# Designing a minibinder for a Desulfuromonadaceae RNA-binding protein

The target is an RNA-binding protein from Desulfuromonadaceae, possibly a single domain of it.

Target sequence: MLVDFYVGNIAFETTEEELQKLFEVAGKVRSIHMITDHQTGQFKGCAYVKMADVKVREVVDTLDGALLGPRKIEVSEARPQKPGPPARPGSGKKPNRPGKRRL

The site spans two helical stretches, around target Glu18 to Ala26 and Arg57 to Leu63, and a neighbouring strand, Gly65 to Leu68. The binder has 70 residues.

Starting design: LPSRIRLTRKARMMLAVKLVQEGMSARAAFREAGVSRRRAMEDARRYRDSLNSNGVSDREMEAMIAAVPQ

Folding the sequences together gives this model.
């Protein structure tokens, strides 16, 4: 089971490896996405961390407020992006139509 | 653990125990995590539910702490 975490207040010089080693204290890390500015490519000081088989409260209680370099990071559960209103991709079944309407 | 990281109190205790589970002696693991014997005794009680959830029995915890000098 995968859980996503939002991590904020990360010093800009922080590397992905450092963030991974920190989160490994609390459990298995599957991936890290460092959020960068679209135009400049600069790290924006926040990230998403995907972890396997962890309890949200345990991870947050363990890691929120840890000092990483000069900054105390902030850790909270990242909910999966809300699915927008139900997307309209079909439900996966072919519709049968009795015929076309004339215009 | 990189010197740029300062863990919370709970995270230090969890790290010490994890290092023992990975094969490090309790003396070395608690020294590496920066957890004194006195603090390990307090934290074993404080974080008991978390430790038990991570596969450390009360008996194992007592044995680990007994091996920490001081």
């Amino acid at each position: 089971m995968l859980v996503d975490f939002y991590v904020g207040n990360i010093a800009f010089e922080t590397t992905e490896e450092e963030l991974q080693k920190l989160f490994e204290v609390a459990g298995k890390v599957r991936s890290i996405h460092m959020i960068t500015d679209h135009q400049t490519g600069q790290f924006k000081g926040c990230a998403y961390v995907k972890m396997a088989d962890v309890k949200v409260r345990e991870v947050v209680d363990t890691l929120d407020g840890a000092l990483l370099g000069p900054r105390k990071i902030e850790v909270s559960e990242a909910r999966p992006q809300k699915p927008g209103p139900p997307a309209r991709p079909g439900s996966g079944k072919k519709p049968n139509r009795p015929g076309k309407r004339r215009l | 653990l990189p010197s740029r990281i300062r863990l919370t109190r709970k995270a230090r205790m969890m790290l010490a125990v994890k290092l023992v589970q990975e094969g490090m002696s309790a003396r070395a693991a608690f020294r590496e995590a920066g957890v004194s014997r006195r603090r390990a005794m307090e934290d074993a009680r404080r974080y008991r539910d978390s430790l038990n959830s991570n596969g450390v029995s009360d008996r194992e915890m007592e044995a680990m702490i007994a091996a920490v000098p001081q």

All structures and outcomes here are computed predictions, not measurements, and real binding may differ. Each design makes one change to the running best, initially the starting design. Changes always refer to binder residues.

## The binder's third and first helices

Problem 1. What does p.Ser53Ala, in the third helix, do to the ranking?

Solution. The design ranks about level with the running best, which stays. Binder Ser53 only grazes target Lys55, and alanine has no lasting contact. Binder Thr8 also loses touch with target Ala66. The serine hydroxyl appears to contribute little here.

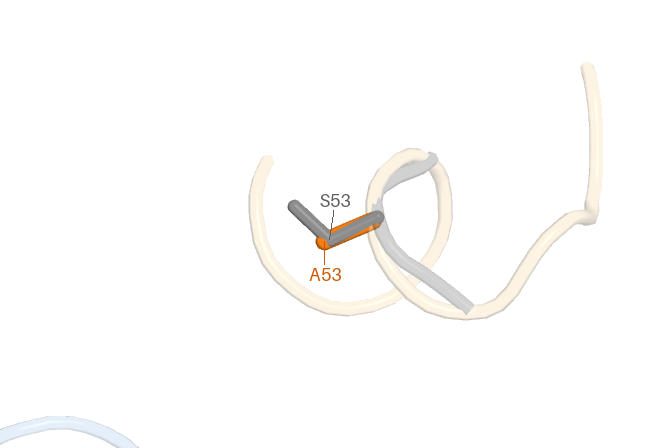
Close-up of p.Ser53Ala with the old binder laid onto the new pose, the old side chain gray and the new one orange; target residues, blue in these views, are too distant to be drawn here. The close-ups each come from a single predicted structure, whose polar contacts are dashed; the text goes by what most predictions agree on, which may be fewer bonds.

Problem 2. How does p.Lys10Tyr, in the first helix, fare?

Solution. It scores below the running best and is dropped. Binder Lys10 forms a salt bridge with target Glu58 and rests against Asp61, whereas the tyrosine design cannot be placed reliably. A flexible, positive side chain probably suits this acidic patch better than a neutral ring.

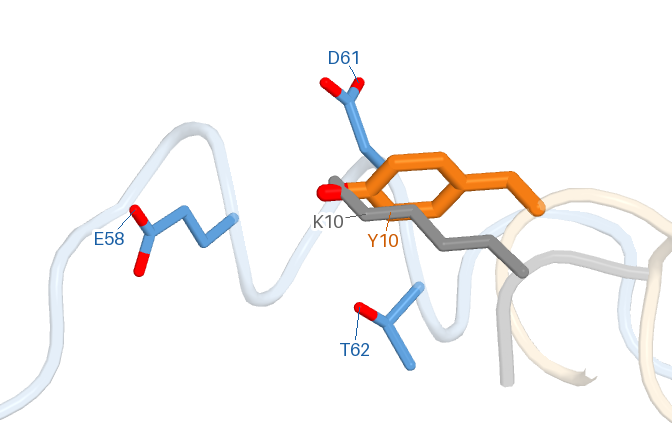
Position 10 in p.Lys10Tyr, with target Glu58, Asp61 and Thr62.

## The N-terminal loop

Problem 3. What follows from p.Arg4Asn, in the binder's opening loop?

Solution. The design is less likely to bind, by the model, so arginine stays. Binder Arg4 makes salt bridges with target Glu13 and Glu18, lies against Glu18 and Gly69, and hydrogen-bonds to Gly69 backbone to backbone. With asparagine the pose is uncertain. Any residue here has a backbone, so the likely loss is arginine's charge and reach.

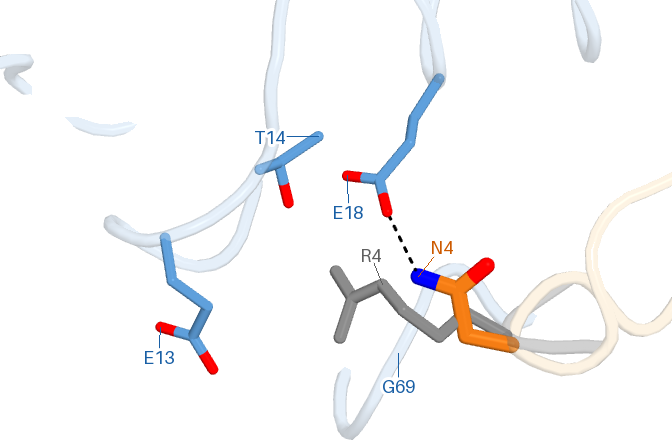
The change p.Arg4Asn beside target Glu13, Thr14, Glu18 and Gly69.

Problem 4. How does p.Arg4Glu compare with the running best?

Solution. It ranks far lower and is discarded. No dependable pose emerges. Glutamate puts a negative charge where arginine paired with target Glu13 and Glu18, and repulsion would explain why reversing the charge costs more than removing it.

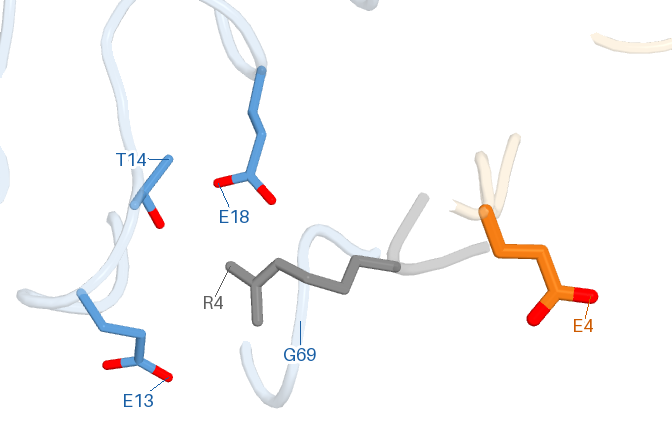
The p.Arg4Glu variant laid onto the earlier pose, near target Glu13, Thr14, Glu18 and Gly69.

Problem 5. Where does p.Ile5Tyr, at the next loop position, rank?

Solution. It ranks lower, and isoleucine is retained. Binder Ile5 nestles against target Leu22 and Leu68, but with tyrosine the model settles on no clear arrangement. This hydrophobic spot may be too confined for a large ring with a polar tip.

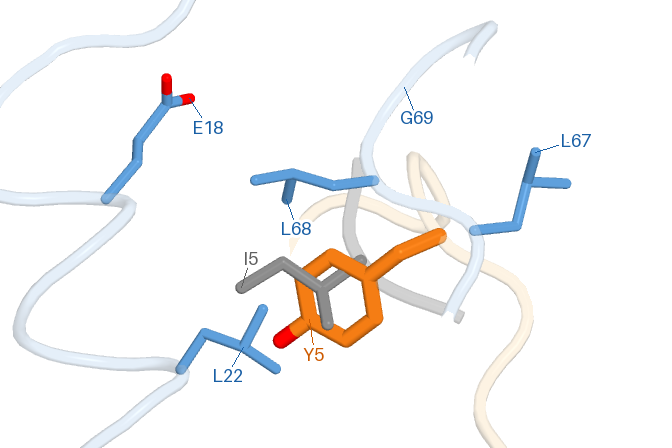
Position 5 in p.Ile5Tyr, with target Glu18, Leu22, Leu67, Leu68 and Gly69.

Problem 6. What is the effect of p.Leu7Gln, further along the loop?

Solution. The design scores far below the running best and is set aside. Binder Leu7 makes a hydrophobic contact with target Val25, while the glutamine design has no trustworthy placement. A polar amide probably gives up water here without finding a hydrogen-bond partner.

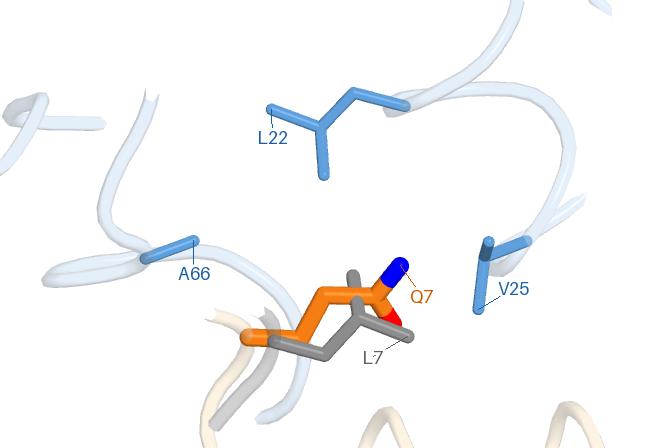
The p.Leu7Gln variant laid onto the earlier pose, near target Leu22, Val25 and Ala66.

Problem 7. How does p.Leu1Thr, at the start of the chain, turn out?

Solution. By the model it is less likely to bind, and leucine stays. Binder Leu1 also leans on target Val25, and threonine leaves the pose in doubt. Threonine is shorter, more polar and branched next to the backbone, but the contacts do not show which property, if any, is responsible.

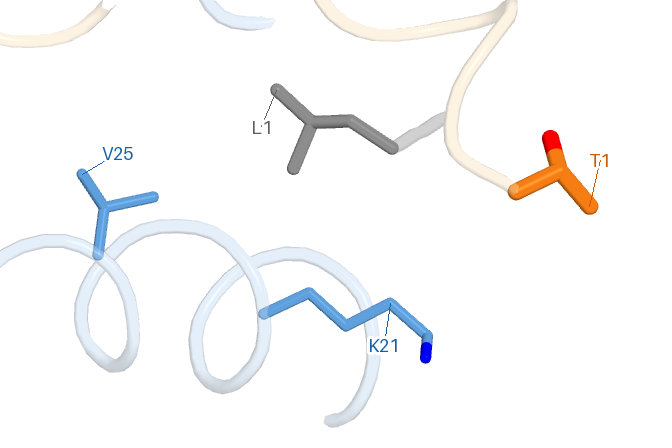
The p.Leu1Thr variant laid onto the earlier pose, near target Lys21 and Val25.

Problem 8. What happens with p.Leu7Val?

Solution. It ranks lower, though the fall is smaller than with glutamine, and is not kept. The leucine contact with target Val25 again gives way to an uncertain pose. Valine is hydrophobic but shorter, so the two results suggest that position 7 needs both nonpolar character and leucine's reach or shape.

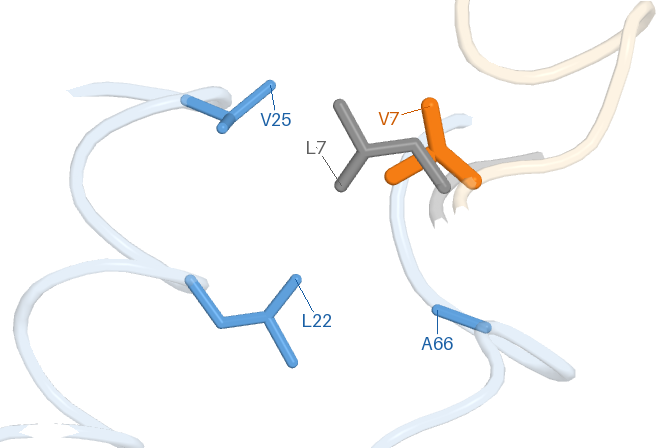
The change p.Leu7Val beside target Leu22, Val25 and Ala66.

## Along the first helix

Problem 9. How does p.Leu15His, in the first helix, score?

Solution. It scores about the same, leaving the running best in place. Histidine lies against target Val25 just as leucine does. Binder Thr8 loses its contact with target Ala66, and binder Lys10 its salt bridge with target Glu58, at no evident cost. Position 15 seems to tolerate some polarity, and that particular salt bridge looks dispensable.

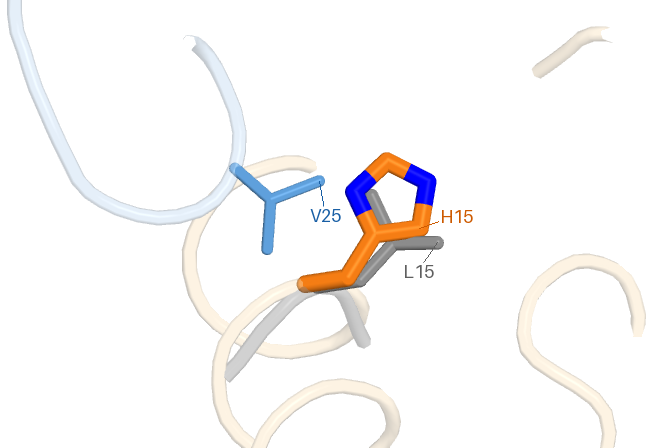
Position 15 in p.Leu15His, with target Val25.

Problem 10. What comes of p.Ala11Gly, one turn earlier in the helix?

Solution. The design is far more likely to bind, by the model, and becomes the running best. Binder Ala11 presses against target Thr62, whereas glycine only brushes Asp61 and Thr62. New contacts join binder Thr8 to target Gly65, binder Met14 to target Asp61, and binder Lys18 to target Ala26. Meanwhile binder Arg4 loses its salt bridge with target Glu13, binder Ile5 its contact with target Leu68, and binder Thr8 its hydrogen bond to the backbone of target Thr62. Glycine usually destabilizes a helix, but removing the methyl group here may let the helix seat more closely.

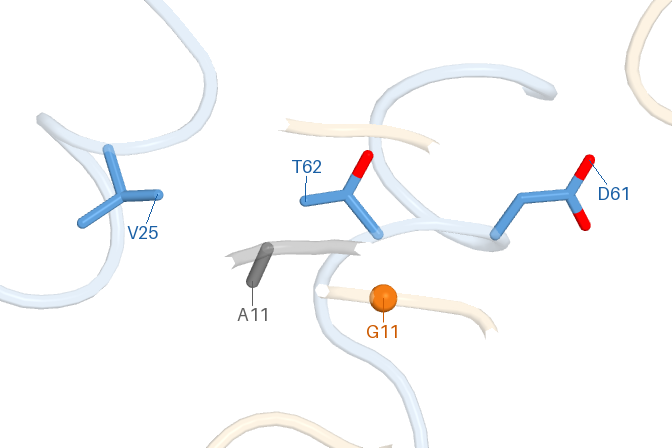
The change p.Ala11Gly beside target Val25, Asp61 and Thr62.

Problem 11. With glycine carried forward, how does p.Gly11Arg fare?

Solution. It ranks far lower, so glycine stays. The light contact with target Asp61 and Thr62 is replaced by a pose the model cannot pin down. Arginine could in principle pair with aspartate, but there is probably no room for it where the helix meets the target.

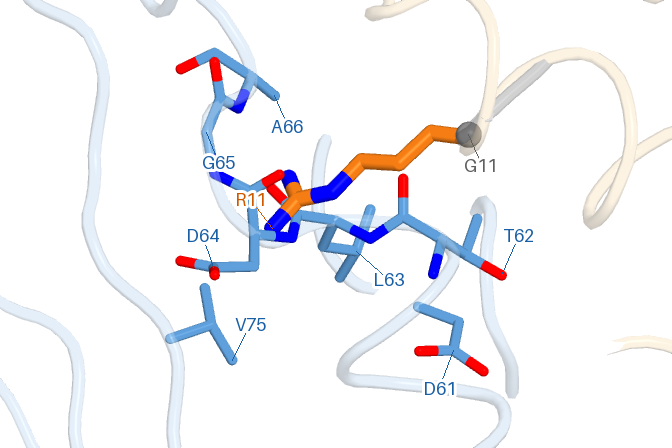
The p.Gly11Arg variant laid onto the earlier pose, near target Asp61 to Ala66 and Val75.

Problem 12. What does p.Lys10Thr do next to that glycine?

Solution. It scores far below the running best and is dropped. Binder Lys10 now lies against target Asp61 and forms a salt bridge with it, while threonine hardly reaches that residue. A new contact between binder Met14 and target Glu58 does not compensate. Together with the tyrosine result, this suggests that the acidic patch favors a long, positive side chain, even if its exact partner varies.

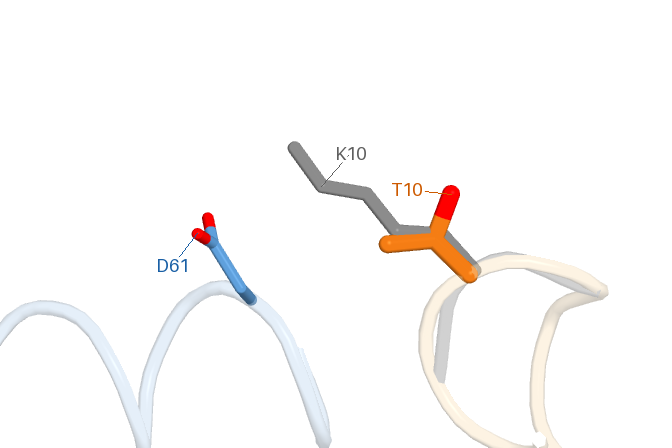
Position 10 in p.Lys10Thr, with target Asp61.

Problem 13. Where does p.Gln21Arg, later in the first helix, rank?

Solution. It ranks higher and becomes the running best. Glutamine and arginine both merely skim target Glu58. Elsewhere, binder Met14 gains a contact with target Glu58 and binder Asn54 one with target Arg57, while binder Ser53 loses a hydrogen bond to that arginine. Added positive charge near an acidic surface may help, but no salt bridge appears at position 21, and the contacts do not fully explain the gain.

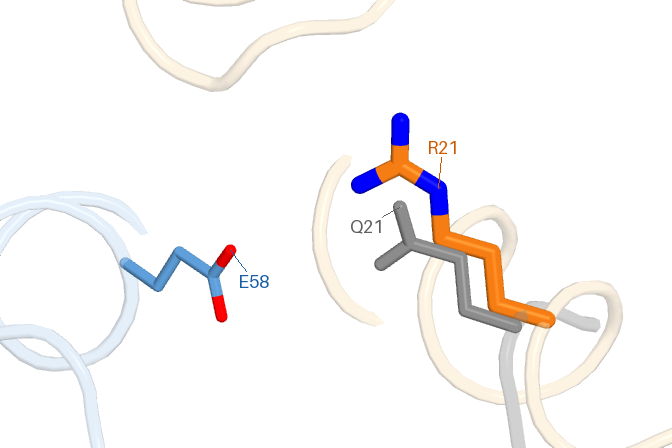
The change p.Gln21Arg beside target Glu58.

## Around target Val25 and Arg57

Problem 14. With Gly11 and Arg21 in the binder, what is the effect of p.Leu1Gln?

Solution. The ranking is essentially unchanged, and the running best stays. Glutamine gives up leucine's contact with target Val25 and finds no stable partner, while binder Ile5 picks up target Lys21. The leucine contact therefore seems optional here. Threonine's earlier cost may reflect its shape or the different design it was tried in.

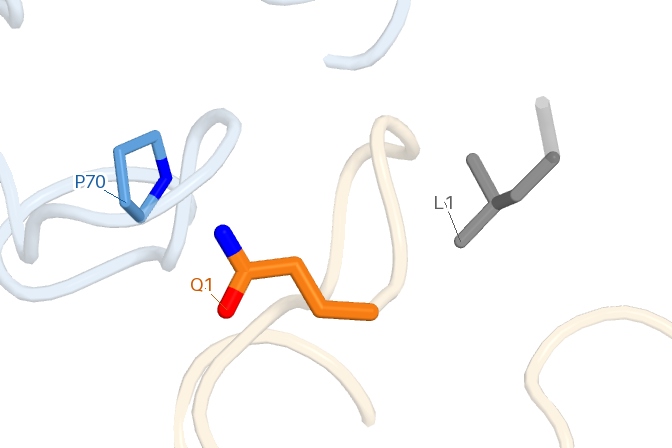
The change p.Leu1Gln, with the old binder laid onto the new pose, near target Pro70.

Problem 15. How does p.Gly11Lys, in the first helix, compare?

Solution. The model makes it far less likely to bind, and glycine remains. Where glycine sits lightly by target Asp61 and Thr62, lysine yields no convincing pose. Alanine, arginine and lysine all do much worse than glycine, which points to lack of space as the common cause.

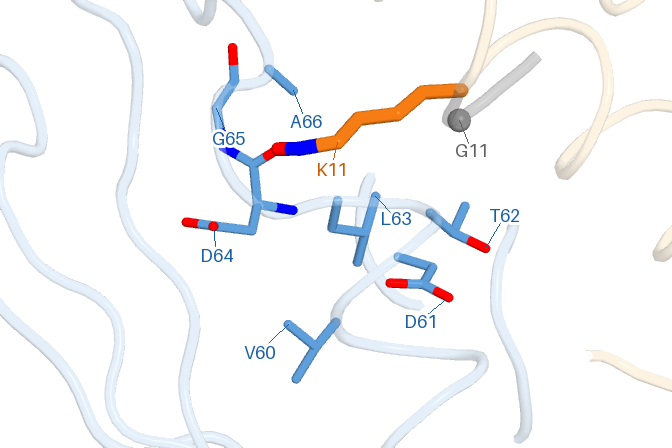
Position 11 in p.Gly11Lys, with target Val60 to Ala66.

Problem 16. What follows from p.Ser53Glu, in the third helix?

Solution. It scores on a par with the running best and is not adopted. Binder Ser53 now rests against target Arg57, and glutamate keeps that contact while adding a salt bridge. Such a pair may gain little if it is exposed to water, which fits the indifference to alanine earlier.

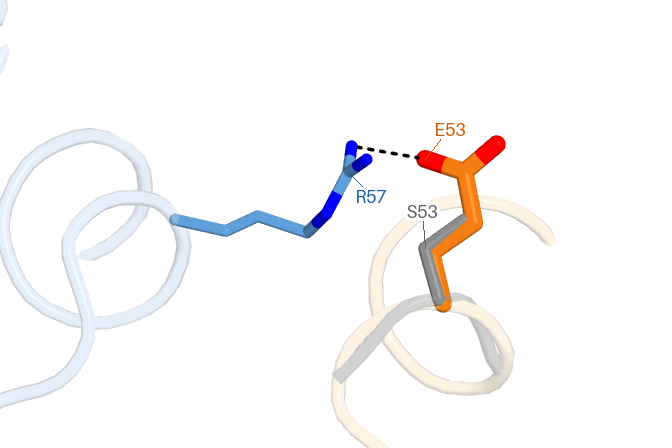
The change p.Ser53Glu beside target Arg57.

Problem 17. How does p.Leu15Trp, in the first helix, turn out?

Solution. It ranks about the same, so leucine stays. Tryptophan keeps the contact with target Val25, while binder Ile5 regains target Leu68 and binder Lys18 meets target Val25. With leucine, histidine and tryptophan performing alike, this position seems to have room to spare, and extra contacts need not improve a design.

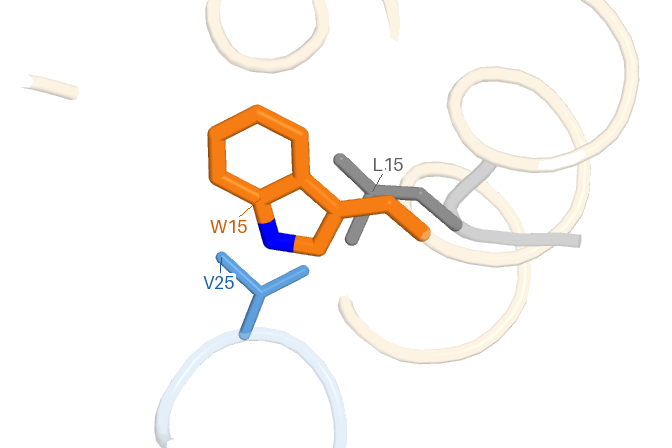
Position 15 in p.Leu15Trp, with target Val25.

## The whole interface

The best design overall carries p.Ala11Gly and p.Gln21Arg. It ranks far higher than the starting design, and its interface is predicted with confidence.

Final design: LPSRIRLTRKGRMMLAVKLVREGMSARAAFREAGVSRRRAMEDARRYRDSLNSNGVSDREMEAMIAAVPQ

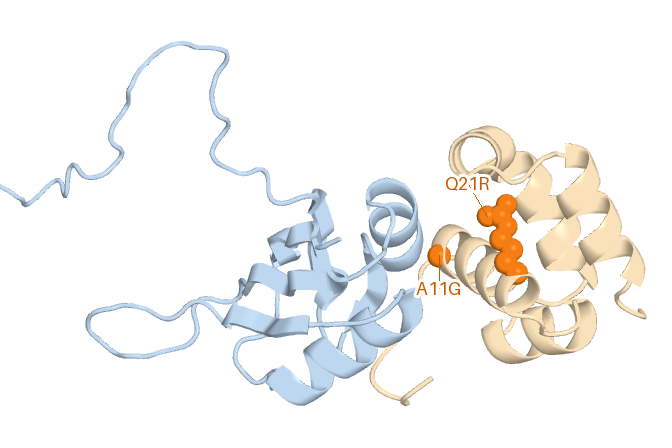
The whole final complex, with the target pale blue, the binder pale orange and the side chains that differ from the start as orange spheres.

The predictions favor an N-terminal loop that forms backbone hydrogen bonds from binder Arg4 and Arg6 to target Gly69 and Leu67. Position 4 wants a long, positive side chain for target Glu18, and position 5 an aliphatic one for target Leu22. Leucine is preferred at position 7, although it shows no steady target contact in the final model.

In the first helix, they favor glycine at 11, lysine at 10 beside target Asp61 and, with a smaller gain than the glycine gives, arginine at 21. Binder Met14 lies across target Glu58, Asp61 and Thr62, and binder Asn54 hydrogen-bonds to target Asp61 and the Glu58 backbone, though neither is varied here. Positions 15 and 53 accept varied side chains, and position 1 accepts glutamine, with threonine faring worse.

The predictions argue against bulk at position 11, a negative charge at 4, loss of the positive charge at 4 or 10, tyrosine at 5, and a polar or shortened side chain at 7.